# Shaping an antibody interface against a bacterial ABM domain protein

The target is a bacterial ABM domain-containing protein. Its site combines a mostly helical surface with a strand that offers a tryptophan and accessible backbone groups.

Target sequence: MSVLTIIARLKAKPGHEADLERELSALLAPTRAEKGCIQYDMHRSHQDPGLFYFYENWESRELWNDHMKTPHITGFGAKQGDLAESWELFEGEKVG

The binder is an antibody Fv, starting from: VH: EVTLKESGPALVKPTQTLTLTCTFSGFSESLSHMNAGWIRQPPGKALEWLANIGYRDGKNYNPSLKNRLTISKDTSKNQVVLTMTNMDPVDTATYYCARVDFQFFLVWGQGTMVTVSS VL: DIQMTQSPSSLSASVGDRVTITCLASEDISVFLAWYQQKPGKAPKLLIIAVTVLGSGVPSRFSGSGSGTDYTLTISSLQPEDFATYYCQQARKLPLTFGGGTKVEIK

Predicted structure:
């Protein structure tokens, strides 16, 4: 199995910055408890208080796929369109 | 297990306003915590997204139809309502409601056929 | 708007065949792609979200792959109940858009 790196970017809708941060922060503890989660770190931009990045490492893609089905992730997924104006995902592997 | 059922008129005359209701059942959480949406499909044609409504009543509309669409929730009745004004024969389609997660449509209702003719 | 182009528009195959359906996005959609199955006279049913995540109760013969603009749905061994039209859908940007569909017919 090769380690999967995920970098997720979410940008809050105007006026929803605090709400998005709160909902995203609620994912940290349950995600870190999942099988295969090596690292799950949330970051807020210094220049844009509504812009957040996740730096994630997973033991395998299969375990990250399982993560996407968890109640905490699907619960956030139901709210994403209300809170965020844009989202992006990088998938890769560590090379240095 | 959640299920969804669309209800509304089968026949609408041109220029009239269509109101469709989607009723959620088997749902243990408040509808206010779910993102829901509407999709239509003209006979023999592809699917077309209409509107979504989410967690804090955030609303997103297909911009090609934005002036004609209104989406709302009635959480006391576990219902999502779509209103579409100025109906035209080209709007003849099966209309579906769906439960939405990450802007994907996880669970669909059975659909309701709406014919627009004089 | 992001256009989704499916190919082929239709195909015929035998039970047991490996079937591949492609979906091409007009711009990078990352992994914000779903696949749906629709049988005649029925509502669409979710097959796959996020390119590779099977929906609840979906048989393992269905799989997805791809990245960027190019995505693929594979049925590893076609079954009689797989006669249907298949749609891709992007969730990267609003408006949400669907592909034109691929009709799969069993010989």
């Amino acid at each position: 199995m090769s380690v999967l790196t995920i970098i997720a970017r979410l940008k809050a809708k105007p006026g929803h910055e605090a709400d998005l941060e709160r909902e995203l922060s609620a994912l940290l503890a349950p995600t870190r408890a999942e099988k295969g989660c090596i690292q799950y770190d949330m970051h807020r931009s210094h220049q844009d208080p509504g812009l957040f990045y996740f730096y994630e490492n997973w033991e395998s893609r299969e375990l990250w796929n399982d993560h996407m089905k968890t109640p905490h992730i699907t619960g956030f997924g139901a709210k994403q369109g209300d809170l965020a104006e844009s989202w992006e995902l990088f998938e890769g592997e560590k090379v240095g | 297990e959640v299920t969804l059922k669309e209800s509304g008129p089968a026949l609408v005359k041109p220029t009239q306003t269509l109101t469709l209701t989607c009723t959620f059942s088997g749902f243990s959480e408040s509808l206010s915590h779910m993102n829901a949406g509407w999709i239509r499909q003209p006979p023999g044609k592809a699917l077309e997204w209409l509107a979504n409504i989410g967690y804090r009543d955030g609303k997103n509309y297909n911009p090609s139809l934005k002036n004609r669409l209104t989406i709302s929730k009635d959480t006391s009745k576990n219902q999502v309502v779509l209103t579409m004004t100025n109906m035209d024969p080209v709007d003849t389609a099966t209309y579906y409601c769906a439960r939405v997660d990450f802007q994907f449509f996880l669970v669909w209702g059975q659909g309701t056929m709406v014919t627009v003719s004089s | 708007d992001i256009q989704m182009t499916q190919s082929p528009s239709s195909l015929s195959a035998s039970v047991g065949d490996r079937v591949t359906i492609t979906c091409l996005a007009s711009e990078d959609i990352s992994v914000f792609l779903a696949w749906y199955q629709q049988k005649p006279g029925k509502a669409p049913k979710l097959l796959i979200i996020a390119v590779t995540v099977l929906g609840s109760g979906v048989p393992s013969r269905f799989s997805g792959s791809g990245s960027g603009t190019d995505y693929t749905l594979t049925i590893s061994s076609l079954q009689p109940e797989d006669f249907a039209t298949y749609y891709c859908q992007q969730a990267r940007k609003l408006p949400l858009t669907f592909g034109g569909g691929t009709k799969v017919e069993i010989k």

All structures and outcomes here are computed, and none has been checked by experiment. Numbering runs sequentially along each chain. Each design is built on and compared with the template, meaning the best design so far.

## 1. Heavy-chain aspartate 57 to lysine

Heavy-chain Asp57 only grazes target Asp82. Is lysine here a good or bad idea for binding?

Prediction: A bad idea; modelled binding drops. Opposite charges might be expected to attract, but the complex cannot be placed reliably, so the cause is unclear.

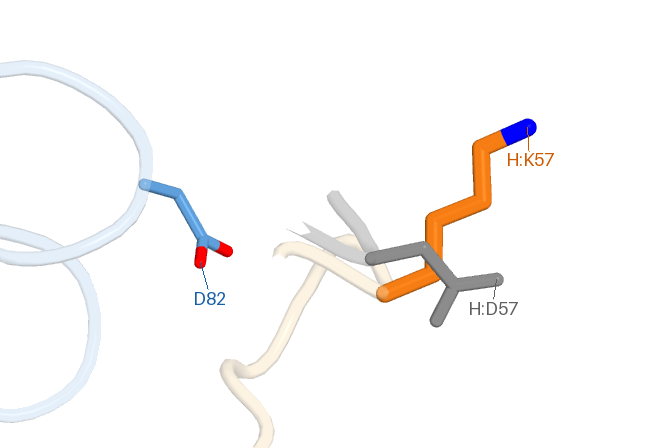
Heavy-chain aspartate 57 to lysine near target Asp82, with the old side chain gray, the new one orange and the target blue. Only one of the repeated predictions is pictured each time, with dashes for its possible hydrogen bonds; the discussion ignores those that don't recur across predictions.

## 2. Light-chain serine 30 to glycine

Light-chain Ser30 hydrogen-bonds to the backbone of target Leu89. What is expected of glycine?

Prediction: Binding is likely impaired relative to the template. No dependable structure emerges, but losing the hydroxyl and loosening the loop could both contribute.

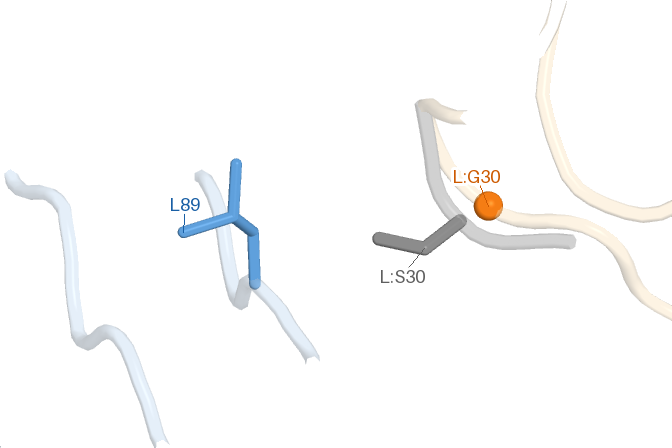
Light-chain serine 30 to glycine, beside target Leu89.

## 3. Light-chain threonine 52 to serine

Light-chain Thr52 hydrogen-bonds to target Asn65. How would serine change the interaction?

Prediction: It would weaken the computed interaction, and the binding geometry is uncertain. Serine keeps a hydroxyl, so threonine's branched shape may be what matters.

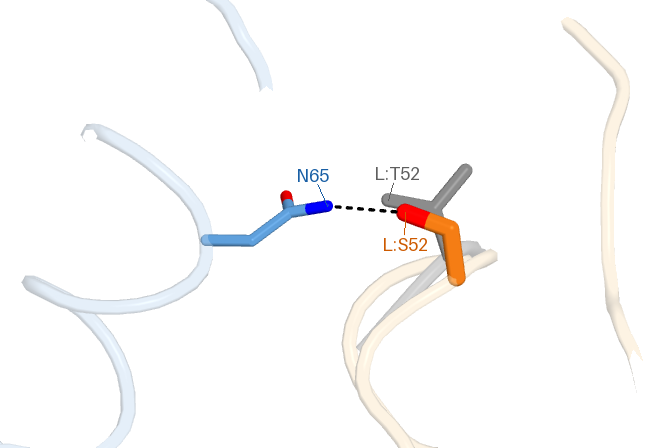
Light-chain threonine 52 to serine, beside target Asn65.

## 4. Light-chain phenylalanine 32 to histidine

Light-chain Phe32 lies against target Trp87, Glu88 and Leu89. Does histidine tighten or loosen the complex?

Prediction: It tightens the modelled complex, and this design becomes the template. Histidine still rests against target Trp87 and adds a hydrogen bond to its backbone, suggesting that a polar ring suits this strand. Neighbouring contacts shift too: light-chain Ser30 gains a bond to target Glu88, while light-chain Thr52 loses its bond to target Asn65.

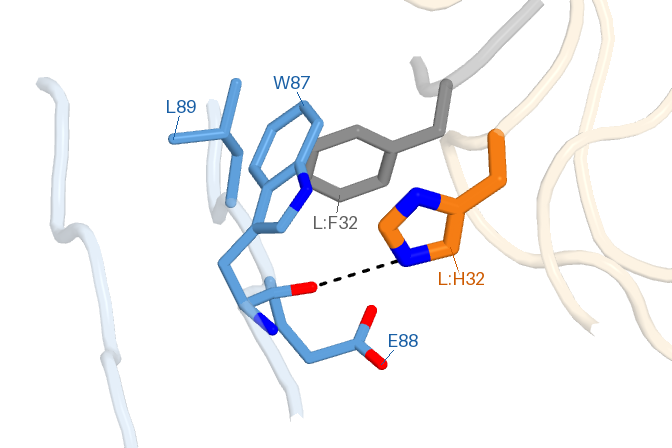
Light-chain phenylalanine 32 to histidine, with target Trp87, Glu88 and Leu89.

## 5. Heavy-chain asparagine 60 to tyrosine

Heavy-chain Asn60 has no lasting contact with the target. Is tyrosine a good or bad idea?

Prediction: Neither, really. Predicted binding holds steady, and the template stays. The longer side chain hydrogen-bonds to target Lys13 and Asp82, but these bonds may only repay the cost of displacing water.

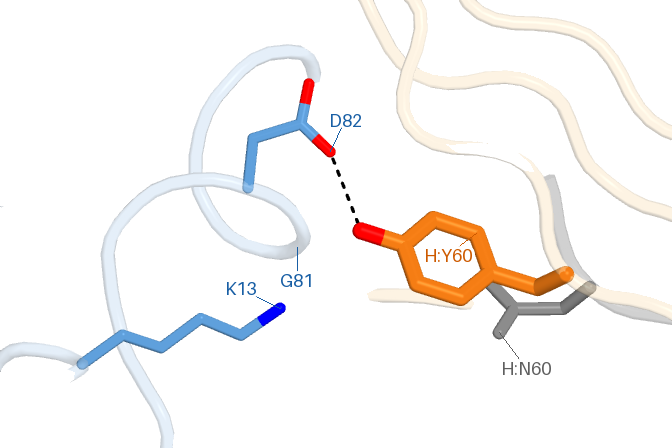
Heavy-chain asparagine 60 to tyrosine, with target Lys13, Gly81 and Asp82.

## 6. Light-chain valine 31 to isoleucine

Light-chain Val31 sits against target Trp87 and Leu89. How should isoleucine compare?

Prediction: Binding is likely poorer than the template's. Isoleucine keeps only the contact with target Leu89, and light-chain Val53 parts from target Asn65. The extra carbon may disturb a close fit.

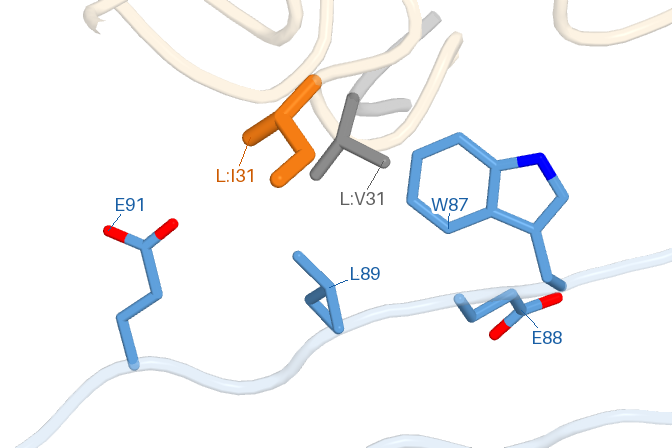
Light-chain valine 31 to isoleucine, with target Trp87, Glu88, Leu89 and Glu91.

## 7. Heavy-chain phenylalanine 102 to tyrosine

Heavy-chain Phe102 nestles among target Ile73, Phe76, Gly77, Gln80 and Trp87, and its backbone hydrogen-bonds to that of Gly77. What would tyrosine do to the interaction?

Prediction: It would greatly weaken the modelled interaction. No trustworthy arrangement results, but this largely nonpolar pocket probably lacks room or a partner for the added hydroxyl.

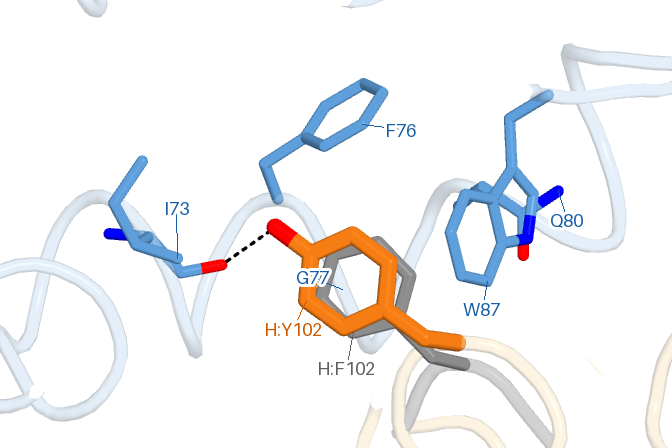
Heavy-chain phenylalanine 102 to tyrosine, among target Ile73, Phe76, Gly77, Gln80 and Trp87.

## 8. Light-chain threonine 52 to serine

In the current template, light-chain Thr52 merely brushes target Arg61, Trp64, Asn65 and Glu91. Does serine tighten or loosen this complex?

Prediction: It loosens the computed complex. Serine keeps these faint contacts except the one with target Trp64. Threonine is preferred even without its hydrogen bond, perhaps because its methyl group supports the loop's shape.

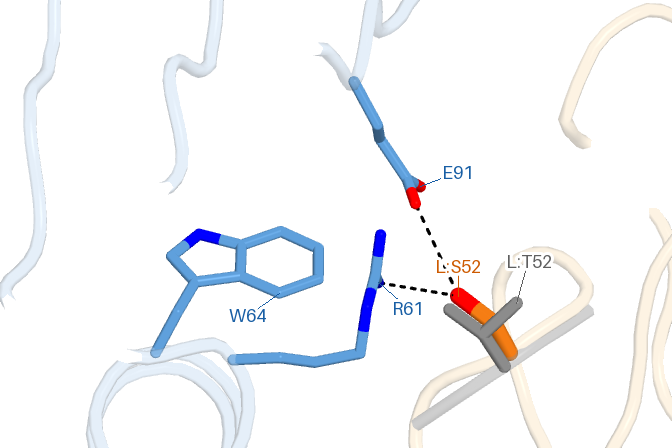
Light-chain threonine 52 to serine, near target Arg61, Trp64 and Glu91.

## 9. Heavy-chain phenylalanine 102 to alanine

Heavy-chain Phe102 occupies the pocket between the target's Phe76 helix and Trp87. Is alanine a good or bad idea?

Prediction: A bad idea; expected binding falls sharply. The antibody's placement is unresolved, but removing the ring presumably leaves the pocket empty.

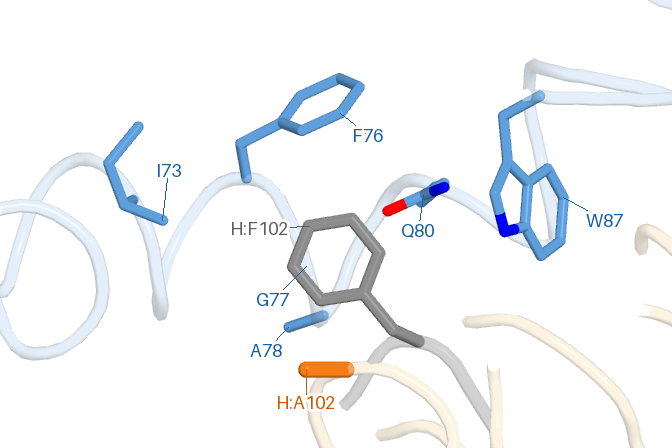
Heavy-chain phenylalanine 102 to alanine, among target Ile73, Phe76, Gly77, Ala78, Gln80 and Trp87.

## 10. Heavy-chain aspartate 101 to tryptophan

Heavy-chain Asp101 rests against target Gly77. What is the expected outcome with tryptophan?

Prediction: Binding is likely much improved, and this becomes the template. Tryptophan covers target Met68, Thr74 and Gly77 and hydrogen-bonds to the backbones of Ile73 and Thr74. Broader contact may help, as may removing a charge from an uncharged patch. Elsewhere, heavy-chain Tyr55 regains packing against target Asp82, while heavy-chain Asn35 loses its packing against target Ala78.

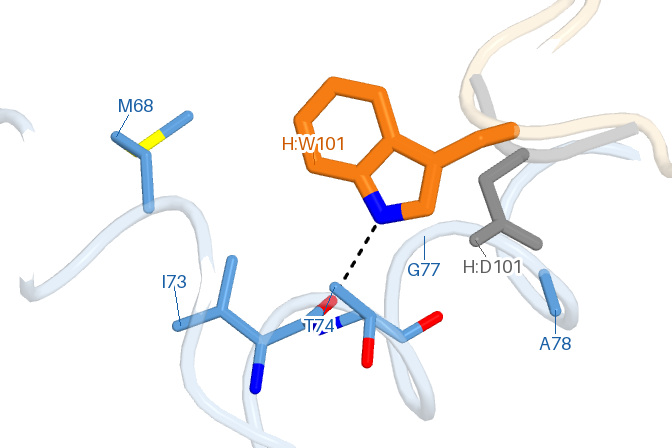
Heavy-chain aspartate 101 to tryptophan, with target Met68, Ile73, Thr74, Gly77 and Ala78.

## 11. Heavy-chain asparagine 35 to serine

Heavy-chain Asn35 hydrogen-bonds to the backbone of target Ala78. How would serine alter the interaction?

Prediction: It likely wouldn't change it, so the template stays. Serine makes the same bond, which may explain the tie, although heavy-chain His33 loses contact with target Lys79.

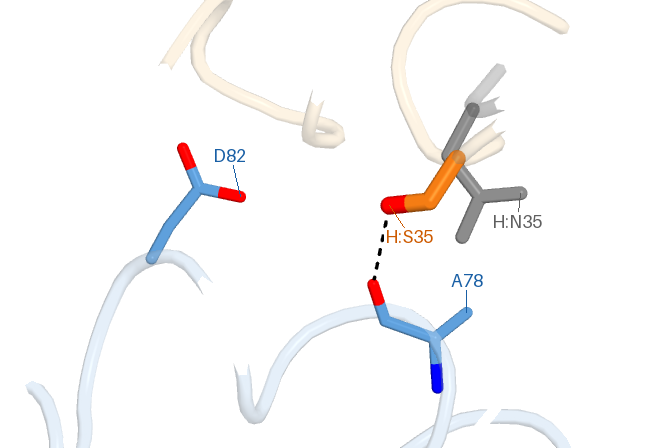
Heavy-chain asparagine 35 to serine, near target Ala78 and Asp82.

## 12. Heavy-chain tyrosine 55 to proline and light-chain serine 56 to tryptophan

Heavy-chain Tyr55 leans on target Lys79 and Asp82 and bonds to the latter through its own backbone. Light-chain Ser56 hardly reaches target Lys69. Do proline and tryptophan, respectively, tighten or loosen the complex?

Prediction: They loosen the modelled complex greatly. Tryptophan settles against target Lys69, while proline touches target Ala78 and Lys79 but loses Asp82. Proline lacks both an aromatic ring and a backbone NH, making it a plausible cause, but neither replacement is tested alone.

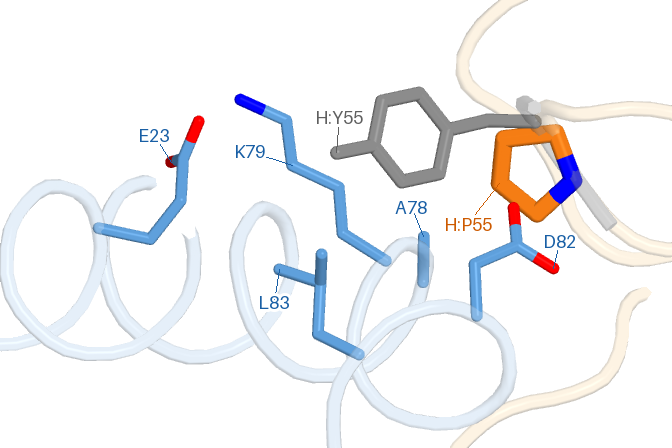
Heavy-chain tyrosine 55 to proline, with target Glu23, Ala78, Lys79, Asp82 and Leu83.

## 13. Heavy-chain asparagine 60 to tyrosine

Heavy-chain Asn60 still has no regular partner on the target. With heavy-chain Trp101 present, is tyrosine a good or bad idea?

Prediction: A bad idea here; computed binding drops. Tyrosine bonds to target Lys13, Asp82 and the Gly81 backbone, but heavy-chain Gly58 loses its backbone bond to that same aspartate. The trade may be unfavorable in this template.

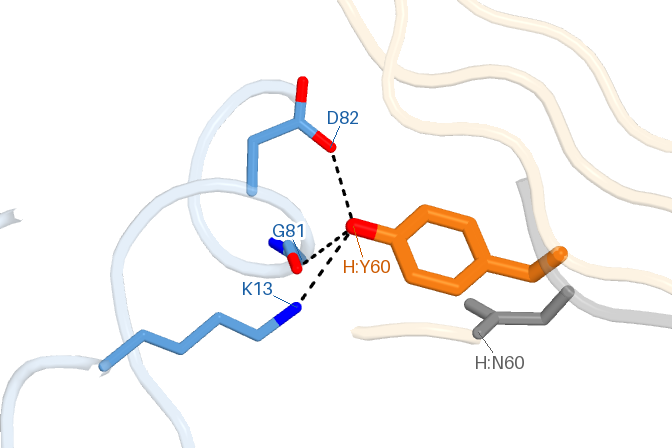
Heavy-chain asparagine 60 to tyrosine, beside target Lys13, Gly81 and Asp82.

## 14. Heavy-chain phenylalanine 104 to tyrosine and light-chain serine 56 to tyrosine

Heavy-chain Phe104 skims target Trp87, as light-chain Ser56 does target Lys69. What is expected with tyrosine at both?

Prediction: Binding is likely severely impaired relative to the template. The structure is too uncertain to interpret, and such faint original contacts neither explain the loss nor single out a replacement.

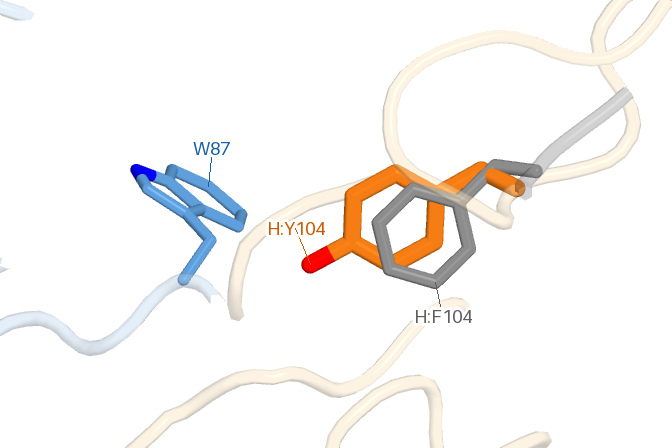
Heavy-chain phenylalanine 104 to tyrosine, beside target Trp87.

## 15. Heavy-chain asparagine 60 to tyrosine and tryptophan 101 to threonine

Heavy-chain Asn60 lacks a stable target contact, while heavy-chain Trp101 spans target Met68, Ile73, Thr74 and Gly77. How would tyrosine and threonine, respectively, change the interaction?

Prediction: They would strengthen the modelled interaction, and both enter the template. Tyrosine bonds to target Asp82 and the Gly81 backbone, again at the expense of the heavy-chain Gly58 bond. Threonine still touches target Gly77 and bonds to the Thr74 backbone. Heavy-chain Asn35, Phe102 and Leu106 gain packing against target Ala78, Ile73 and Thr74, respectively.

Since tyrosine alone hurts the same template, the smaller threonine may let its neighbours settle closer. It is not tested alone, so the gain belongs to the pair.

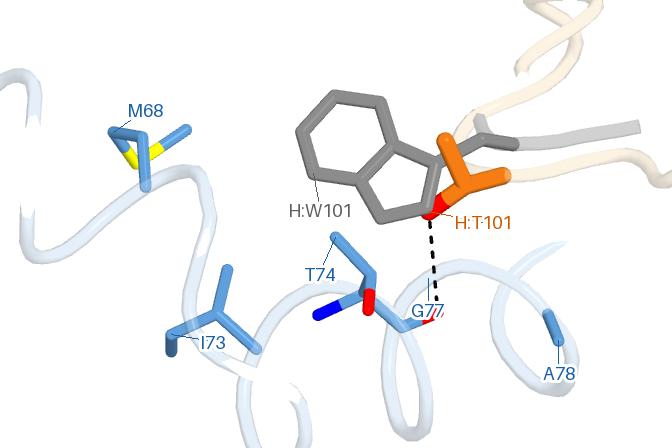
Heavy-chain tryptophan 101 to threonine, with target Met68, Ile73, Thr74, Gly77 and Ala78.

## 16. Heavy-chain asparagine 35 to serine

Heavy-chain Asn35 now both presses against target Ala78 and bonds to its backbone. Does serine tighten or loosen the complex?

Prediction: It tightens the computed complex and joins the template. Serine keeps the packing without the bond. Heavy-chain Gly58 recovers its bond to target Asp82, while heavy-chain Arg56 loses packing against target Asp19. Because this replacement is neutral in design 11, the benefit of a smaller side chain probably depends on its surroundings.

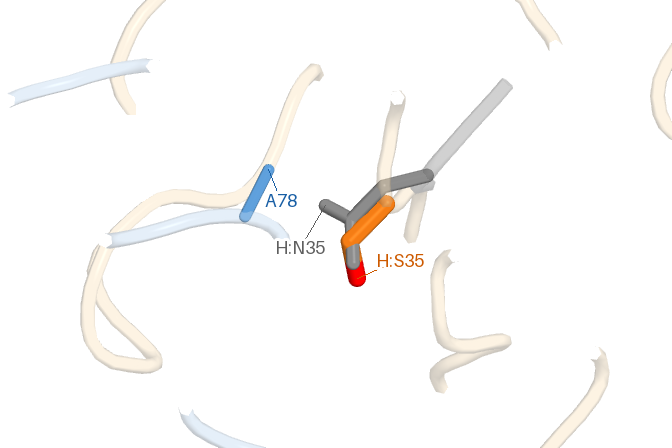
Heavy-chain asparagine 35 to serine, beside target Ala78.

## 17. Heavy-chain phenylalanine 102 to asparagine

Heavy-chain Phe102 contacts target Ile73, Phe76, Gly77, Gln80 and Trp87. How would asparagine affect the interaction?

Prediction: It would weaken the predicted interaction greatly. Asparagine retains the backbone bond to target Gly77, but its side chain rests only against Trp87. A small polar group apparently cannot stand in for the ring.

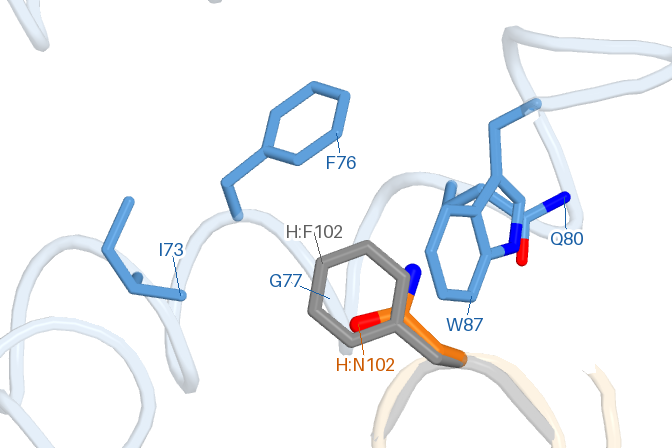
Heavy-chain phenylalanine 102 to asparagine, among target Ile73, Phe76, Gly77, Gln80 and Trp87.

## Which design ranks highest?

Design 16 is the best, with a confidently modelled interface and far better predicted binding than the start. It carries light-chain phenylalanine 32 to histidine, plus heavy-chain asparagine 35 to serine, asparagine 60 to tyrosine and aspartate 101 to threonine.

Final sequence: VH: EVTLKESGPALVKPTQTLTLTCTFSGFSESLSHMSAGWIRQPPGKALEWLANIGYRDGKYYNPSLKNRLTISKDTSKNQVVLTMTNMDPVDTATYYCARVTFQFFLVWGQGTMVTVSS VL: DIQMTQSPSSLSASVGDRVTITCLASEDISVHLAWYQQKPGKAPKLLIIAVTVLGSGVPSRFSGSGSGTDYTLTISSLQPEDFATYYCQQARKLPLTFGGGTKVEIK

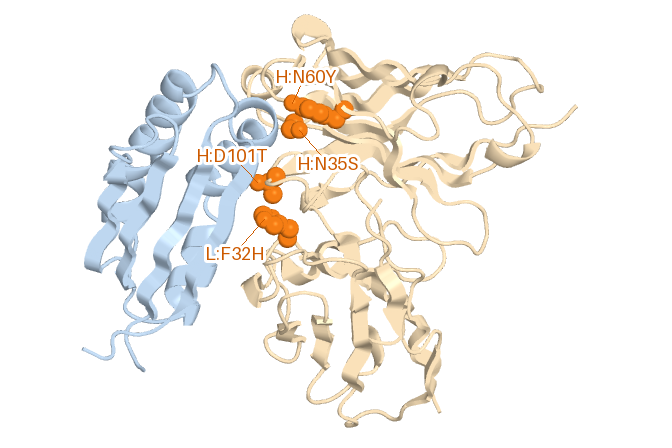
The final complex, with the target pale blue, the binder pale orange and side chains that differ from the start as orange spheres.

## What does this target want from a binder?

The predictions favor phenylalanine at heavy-chain 102, filling the pocket beside target Phe76 and Trp87. At heavy-chain 101 they favor an uncharged residue that can bond to the target's helix backbone. Heavy-chain Thr101, Tyr60 and Ser35 do best in combination, although the last two bring no gain in earlier templates. Heavy-chain Tyr55, Arg56 and Gly58 hold target Asp82 through their backbones, and the arginine forms a salt bridge with target Asp19.

Along the target's strand, the predictions favor a hydroxyl at light-chain 30, compact valine at 31 and histidine's polar ring at 32. Near the helices, light-chain 52 does better as threonine than as serine.

They argue against tyrosine, alanine or asparagine at heavy-chain 102, lysine at heavy-chain 57, glycine at light-chain 30 and isoleucine at light-chain 31. Heavy-chain Pro55 and Tyr104 also fare badly, each paired with a large aromatic at light-chain 56. Extra hydrogen bonds alone do not ensure better predicted binding, so each replacement needs judging in the template that will carry it.